# Shaping a Minibinder for a Pentapeptide Repeat Protein

The target is a pentapeptide repeat protein from Deinococcus, or possibly one domain of it.

Target sequence: MNAINASHALDLLRSGQPLQYMHVDTLDLHRLASDDQTGIHVSIIARDSRIDTLDSSSLVFHRPVIFERCHLGTAFCWATYFLAGAEFIECTFDGPVTFECGGHNEPPAAFVLNACTFTHFVNFFDCWYPGPVLIRSCHFDAGSNLLGNIDQPFVTSFEIPPVIGGNTGILSIDGG

The starting binder has 73 residues: MKKKYRVRIRYKGKEYVFKVTAYSKHPNPIKDVRFAIMLFIRQLGYNVRSERAMFKFLEENPEVEIEVEEIKE

Backbone model:
């Protein structure tokens, strides 16, 4: 696995190249947007890589976001809109993870968690998912509020029934 | 179809103006005003990474004035 600095990782992504076999300390995706915009118009693709801190807070992704077989330390996806969908496949998150106030995947684009392990609480506070959501074969070792907060204004809402199966851990914790 | 908002933020004698385009099918599209608040905070040199952190900033800086206006057309 090759250590690269954040600027080099961002240059690869900006040029449409995936991160593969890379170790990045902090991947701050705000640096892919212009000063006056929150829109990201390149696909974010990482495979077989380690990212110690991912920060996509308050960004709108117009292209797919794909992480496969990655190790992520902490993920700040607060108010992150995945308009073209996002896939996290066979990833391990060993720090805090938030997807709170996010979603916004435009049908038919999907939000997918498949075969992931989360060692900390996974926050879905106040999310809205108009497109498909598939959460399968994941380990939520400290649980999640994905299906919690029933009857609260900040409950995560789905316009299409989500496909949730084969998971471990409690998904109905209240709070966030 | 999209909704557009003009967000005016006044702080310490300066005015910051943002245009926000929100997905019109969202049950509460005015929530996208948070993008303007985040951009404002970032321009001040701070980095908030959670809903709680954003609200804590606003609580600690009550002099921040936020005005939202829907843009027609």
């Amino acid at each position: 696995m090759n250590a690269i600095n954040a600027s080099h990782a961002l240059d690869l992504l900006r040029s449409g190249q995936p991160l593969q076999y890379m170790h990045v300390d902090t991947l701050d995706l705000h640096r892919l947007a212009s000063d006056d915009q929150t829109g990201i118009h390149v696909s974010i693709i990482a495979r077989d890589s380690r990212i110690d801190t991912l920060d996509s807070s308050s960004l709108v992704f117009h292209r797919p976001v794909i992480f496969e077989r990655c190790h992520l330390g902490t993920a700040f996806c607060w108010a992150t809109y995945f308009l073209a969908g996002a896939e996290f496949i066979e990833c391990t998150f060993d720090g805090p993870v938030t997807f709170e106030c996010g979603g916004h995947n435009e049908p038919p684009a999907a939000f997918v968690l498949n075969a992931c392990t989360f060692t900390h609480f996974v926050n879905f506070f106040d999310c809205w998912y108009p497109g498909p959501v598939l959460i399968r074969s994941c380990h939520f070792d400290a649980g999640s509020n994905l299906l919690g907060n029933i009857d609260q204004p900040f409950v995560t809402s789905f316009e299409i029934p989500p496909v949730i199966g084969g998971n471990t851990g409690i998904l109905s914790i209240d709070g966030g | 179809m999209k909704k557009k908002y003009r967000v005016r933020i006044r702080y310490k004698g300066k005015e910051y103006v943002f245009k926000v385009t929100a997905y019109s099918k969202h049950p509460n599209p005015i929530k996208d005003v948070r993008f303007a608040i985040m951009l404002f905070i970032r321009q001040l040199g701070y980095n908030v990474r959670s809903e709680r952190a954003m609200f804590k900033f606003l609580e600690e800086n009550p002099e921040v004035e936020i005005e939202v206006e829907e843009i027609k057309e």

The site spans strands and loops, mixing the target's aromatic F76, W78 and Y81 with its acidic D55 and D126. The binder meets it with two helices and nearby loops. All structures and binding outcomes here are computed predictions, not measurements.

Each step makes swaps in the binder's parent sequence, meaning the best design so far.

## Step 1: D32→N and R49→L

Of the parent sequence and this variant, the parent is predicted to bind far better. The binder's D32, in helix 1, hydrogen-bonds to target Y81, while its loop residue R49 touches target F76 and forms a salt bridge with D55. Both charges disappear and the variant cannot be placed reliably, but neither swap can be blamed alone.

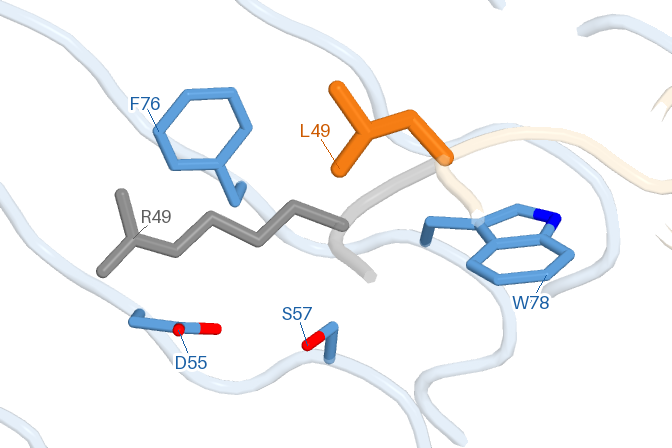
R49→L beside target D55, F76 and W78, with the old side chain gray, the new one orange and target residues blue. Each close-up shows one of several predicted models, with close polar atoms joined by dashes; the discussion ignores those that don't recur across predictions.

## Step 2: E51→F

The predicted effect of E51→F is a large impairment. In helix 2, E51 hydrogen-bonds to target W78, touches C101 and makes a backbone hydrogen bond with E100. Phenylalanine adds bulk and cannot accept the tryptophan's hydrogen bond, which may explain why no dependable complex emerges.

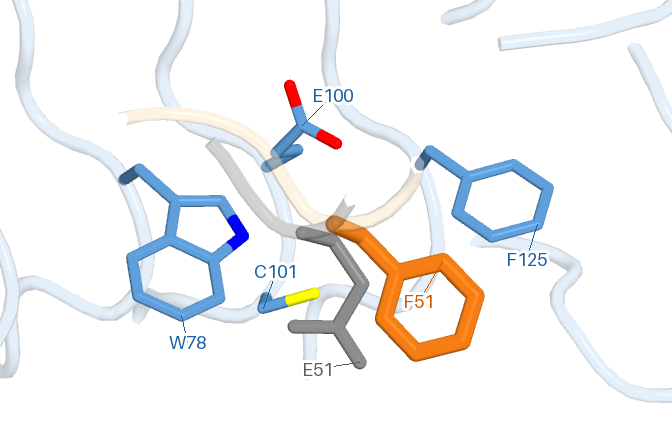
E51→F near target W78, E100 and C101.

## Step 3: R42→H

The R42→H variant is expected to associate much less readily than the parent sequence. From helix 1, R42 lies against target H30 and hydrogen-bonds to it. The variant's position is uncertain; the shorter, mostly neutral histidine probably lacks the necessary reach or charge.

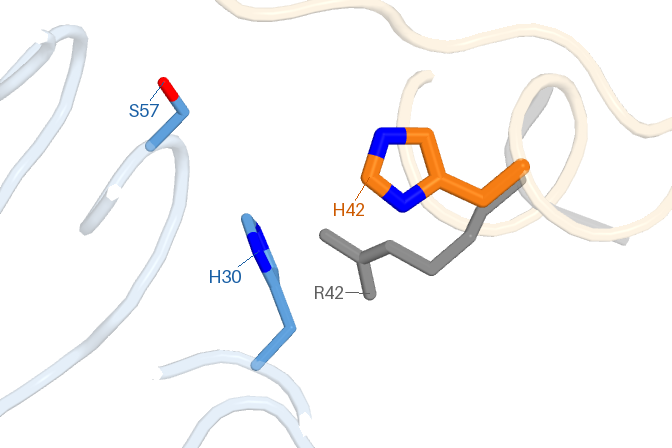
R42→H laid onto the parent's pose, near target H30 and S57.

## Step 4: L39→V

Set against the parent sequence, the L39→V variant is predicted to bind far more weakly. L39, in helix 1, rests against target T38. Valine is also hydrophobic, but shorter and less suited to helices. Either difference could explain why the binder no longer settles convincingly on the target.

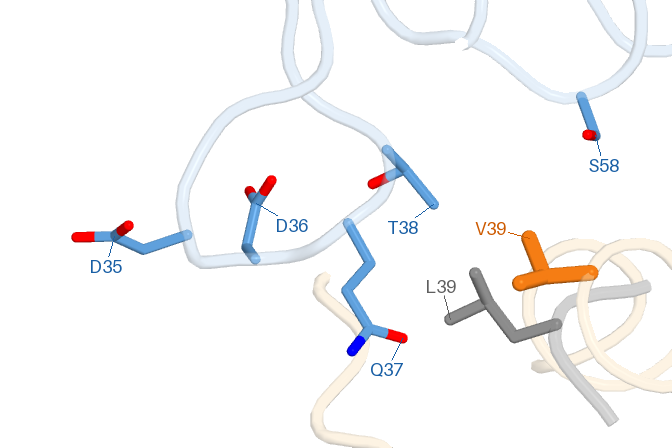
L39→V near target D36, T38 and S58.

## Step 5: E51→A

This swap severely impairs predicted binding. Alanine removes the carboxylate that meets target W78, again leaving the binding arrangement unresolved. Since small and large replacements both fare badly, losing glutamate's interactions is a likelier common cause than crowding.

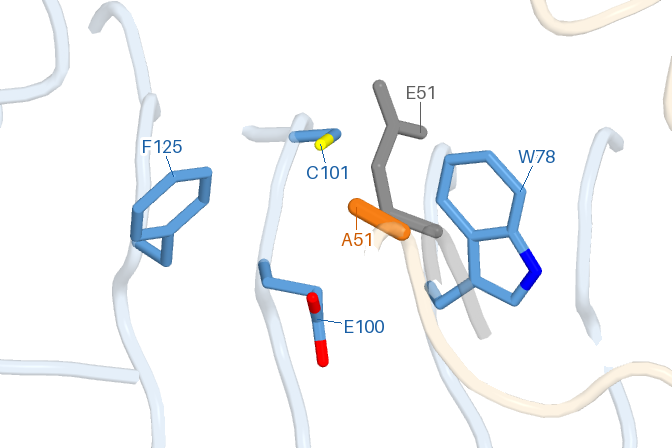
E51→A near target W78, E100 and C101.

## Step 6: R34→F

The model suggests that R34→F leaves affinity much lower than before. In helix 1, R34 lays its long chain against target A79 and C101 and pairs its charged tip with D126. Phenylalanine offers only a nonpolar surface, so the missing charge may be why no reliable placement is found.

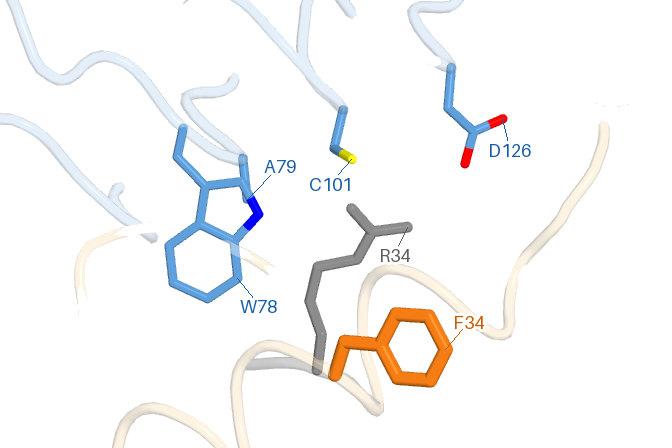
R34→F laid onto the parent's pose, near target A79, C101 and D126.

## Step 7: M38→A and Q43→K

Between this variant and the parent sequence, the variant is the better predicted binder. Both swaps lie in helix 1. M38 touches target S58 and W78, whereas alanine keeps only W78. Q43 has no lasting partner, but lysine forms salt bridges with the target's acidic loop residues D35 and D36. Binder F18 also gains target D36, while binder H26 loses target H104 and W128.

The added charge pairing is a plausible explanation, though alanine may contribute. Both swaps carry forward.

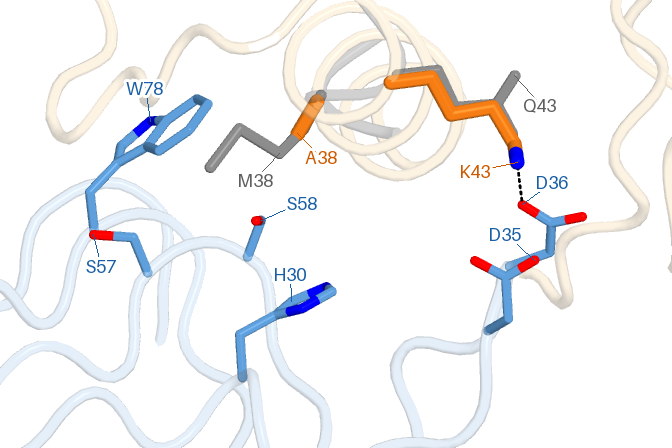
M38→A and Q43→K near target D35, D36, S58 and W78.

## Step 8: Y46→I

The modelled effect of Y46→I is an improvement. Neither the aromatic nor the branched side chain at this loop position steadily contacts the target. Elsewhere, binder H26 and P27 settle against target W128, and H26 regains H104. Binder R34 loses target A79, and binder N47 loses a hydrogen bond to target D55. The benefit appears indirect, and the swap joins the parent sequence.

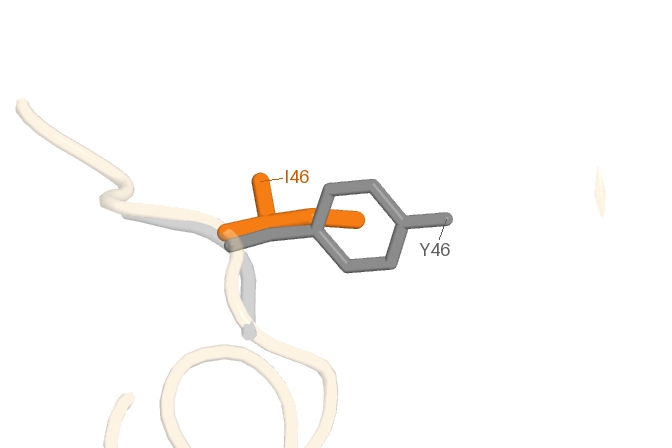
Y46→I, with no target residue close enough to draw.

## Step 9: R49→K

The R49→K variant is expected to associate about as readily as the parent sequence. Lysine keeps the positive charge and the contact with target F76, but loses the salt bridge to D55, which instead hydrogen-bonds to binder N47. That salt bridge therefore seems dispensable when lysine stands in. The parent retains R49.

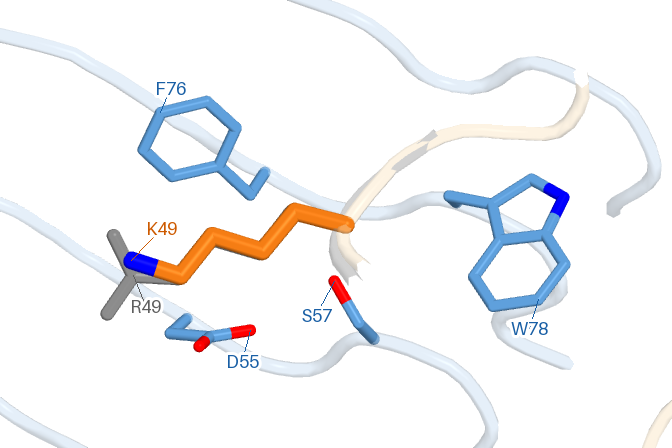
R49→K near target D55, F76 and W78.

## Step 10: Y23→F and P27→Q

Compared with the parent sequence, this variant has far weaker predicted binding. Both positions are in a loop. Y23 only grazes target H104 and E106, while phenylalanine leans on target Y81. P27 rests against target W128, but glutamine finds no stable partner. Binder H26 also loses target H104 and W128, and binder D32 packs less against target Y81.

Removing proline's rigid ring may loosen the loop, although the lost tyrosine hydroxyl could also matter.

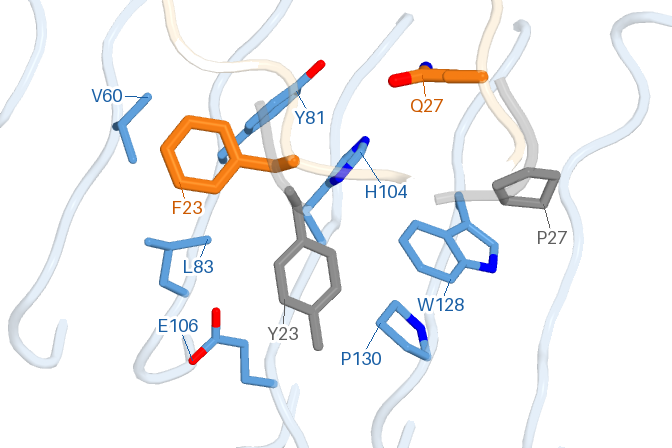
Y23→F and P27→Q near target Y81, H104, E106 and W128.

## Step 11: I30→P and I41→L

These swaps improve predicted binding. Neither position holds a target contact before or after. Binder K25 gains a salt bridge with target E159, R34 meets target W78, and N47 hydrogen-bonds to target D55. Meanwhile, binder H26 and P27 leave the target's H104 and W128 patch, so those contacts are evidently not essential.

Proline may stiffen the loop just before helix 1, and leucine may suit that helix better than isoleucine. Both swaps are kept, their contributions unseparated.

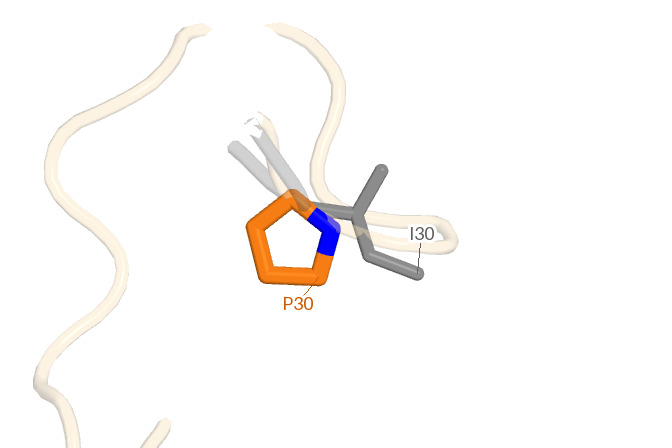
I30→P, with no target residue close enough to draw.

## Step 12: D32→A and V48→P

Modelling puts this variant's affinity far below the parent's. Alanine cannot make D32's hydrogen bond to target Y81, while proline preserves the V48 loop contact with target W78. Binder F35 loses target L59 and A79, and binder F18 loses target D36. The missing hydrogen bond may unseat helix 1, but proline's backbone restriction could also be responsible.

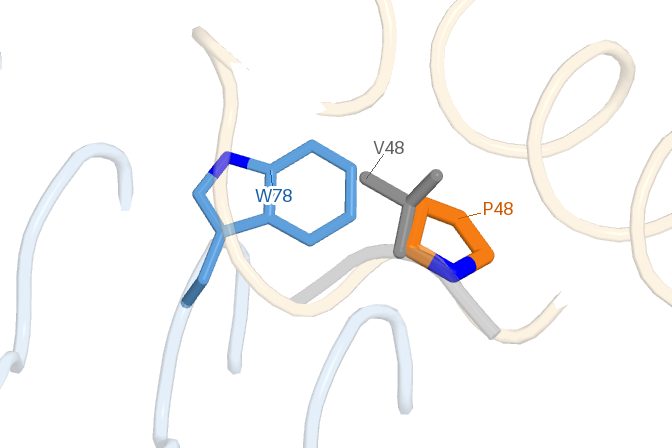
V48→P beside target W78.

## Step 13: F35→D and R49→Q

Of the two designs, the parent sequence is by far the better predicted binder. From helix 1, F35 nestles among target T38, S58, L59, V60, A79 and Y81. Aspartate would put a charge into this largely nonpolar patch, while glutamine removes the positive charge beside target D55. Either could explain the lack of a credible complex.

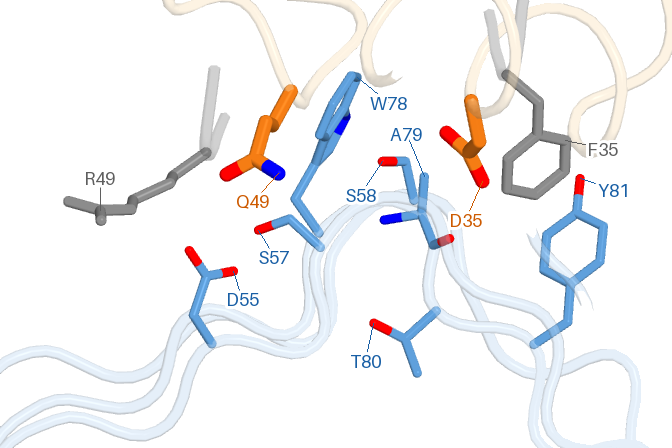
F35→D and R49→Q laid onto the parent's pose, near target D55, S58, A79 and Y81.

## Step 14: K31→P and F35→Y

The predicted result is a large impairment. Proline removes K31's salt bridge with target D126 and may alter the start of helix 1. Tyrosine hydrogen-bonds to the backbone of target A79 and keeps S58 and Y81, but loses T38, L59 and V60. Binder F18 also loses target D36. The new hydrogen bond does not appear to offset these combined losses.

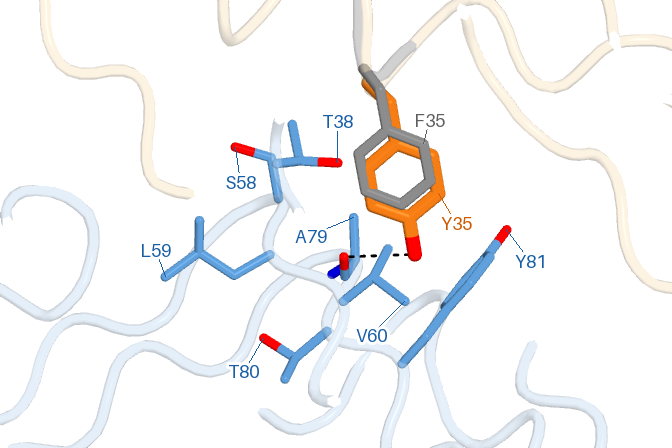
F35→Y among target T38, S58, L59, V60, A79 and Y81.

## Step 15: R34→L and S50→D

This variant is expected to associate far less readily than the parent sequence. Leucine loses R34's contacts with target W78, C101 and D126. Loop residue S50 only skims target W78 and E100, and aspartate there adds negative charge near that glutamate. Binder A38 loses target W78, and binder E51 still touches that ring but no longer hydrogen-bonds to it.

Losing arginine is a likely cause, consistent with step 6, though aspartate may add repulsion.

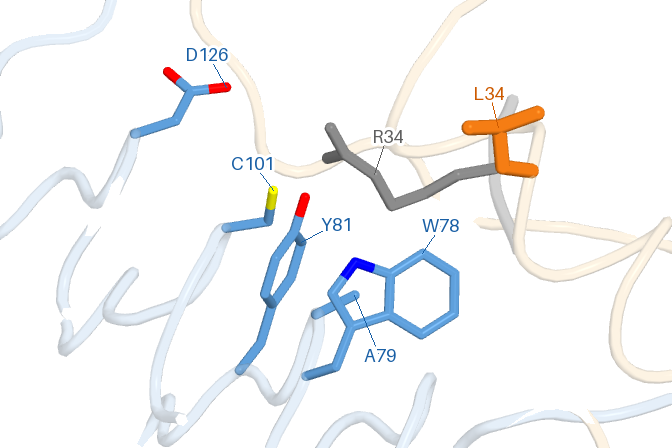
R34→L near target W78, C101 and D126.

## What the target wants from a binder

The best design comes from step 11 and carries I30→P, M38→A, I41→L, Q43→K and Y46→I. It is predicted to bind far better than the start, with a confidently modelled interface.

Final sequence: MKKKYRVRIRYKGKEYVFKVTAYSKHPNPPKDVRFAIALFLRKLGINVRSERAMFKFLEENPEVEIEVEEIKE

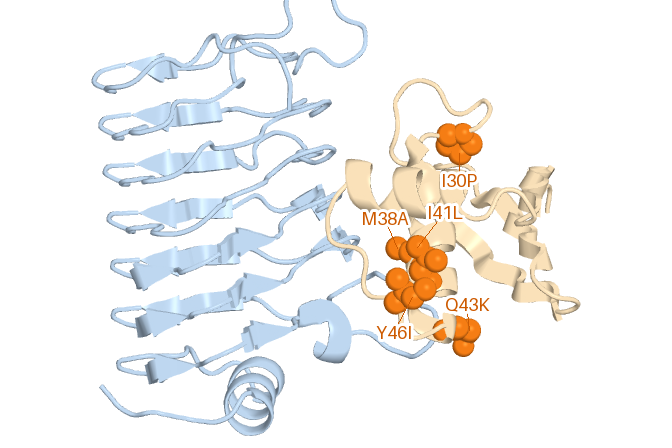
The final complex, with the target pale blue, the binder pale orange and side chains that differ from the start as orange spheres.

The predictions favor a nonpolar center with charged and hydrogen-bonding groups around it. Binder F35 occupies the patch around target V60 and Y81, and L39 supplies a longer aliphatic chain at target T38. Target W78 is surrounded by binder R34, A38, V48 and M54, with E51 accepting its hydrogen bond. Binder D32 provides an acceptor for target Y81.

Long, positive side chains suit the acidic rim: binder K31 and R34 meet target D126, R42 meets D28 and H30, and K43 meets D36. Binder position 49, beside target D55 and F76, accepts arginine or lysine. Away from direct contact, the predictions favor I46 and the pairing of P30 with L41.

Single swaps argue most clearly against phenylalanine at binder position 34, valine at 39, histidine at 42, and alanine or phenylalanine at 51. Replacing binder P27, K31, D32 or F35 also looks risky, although that evidence comes only from paired swaps.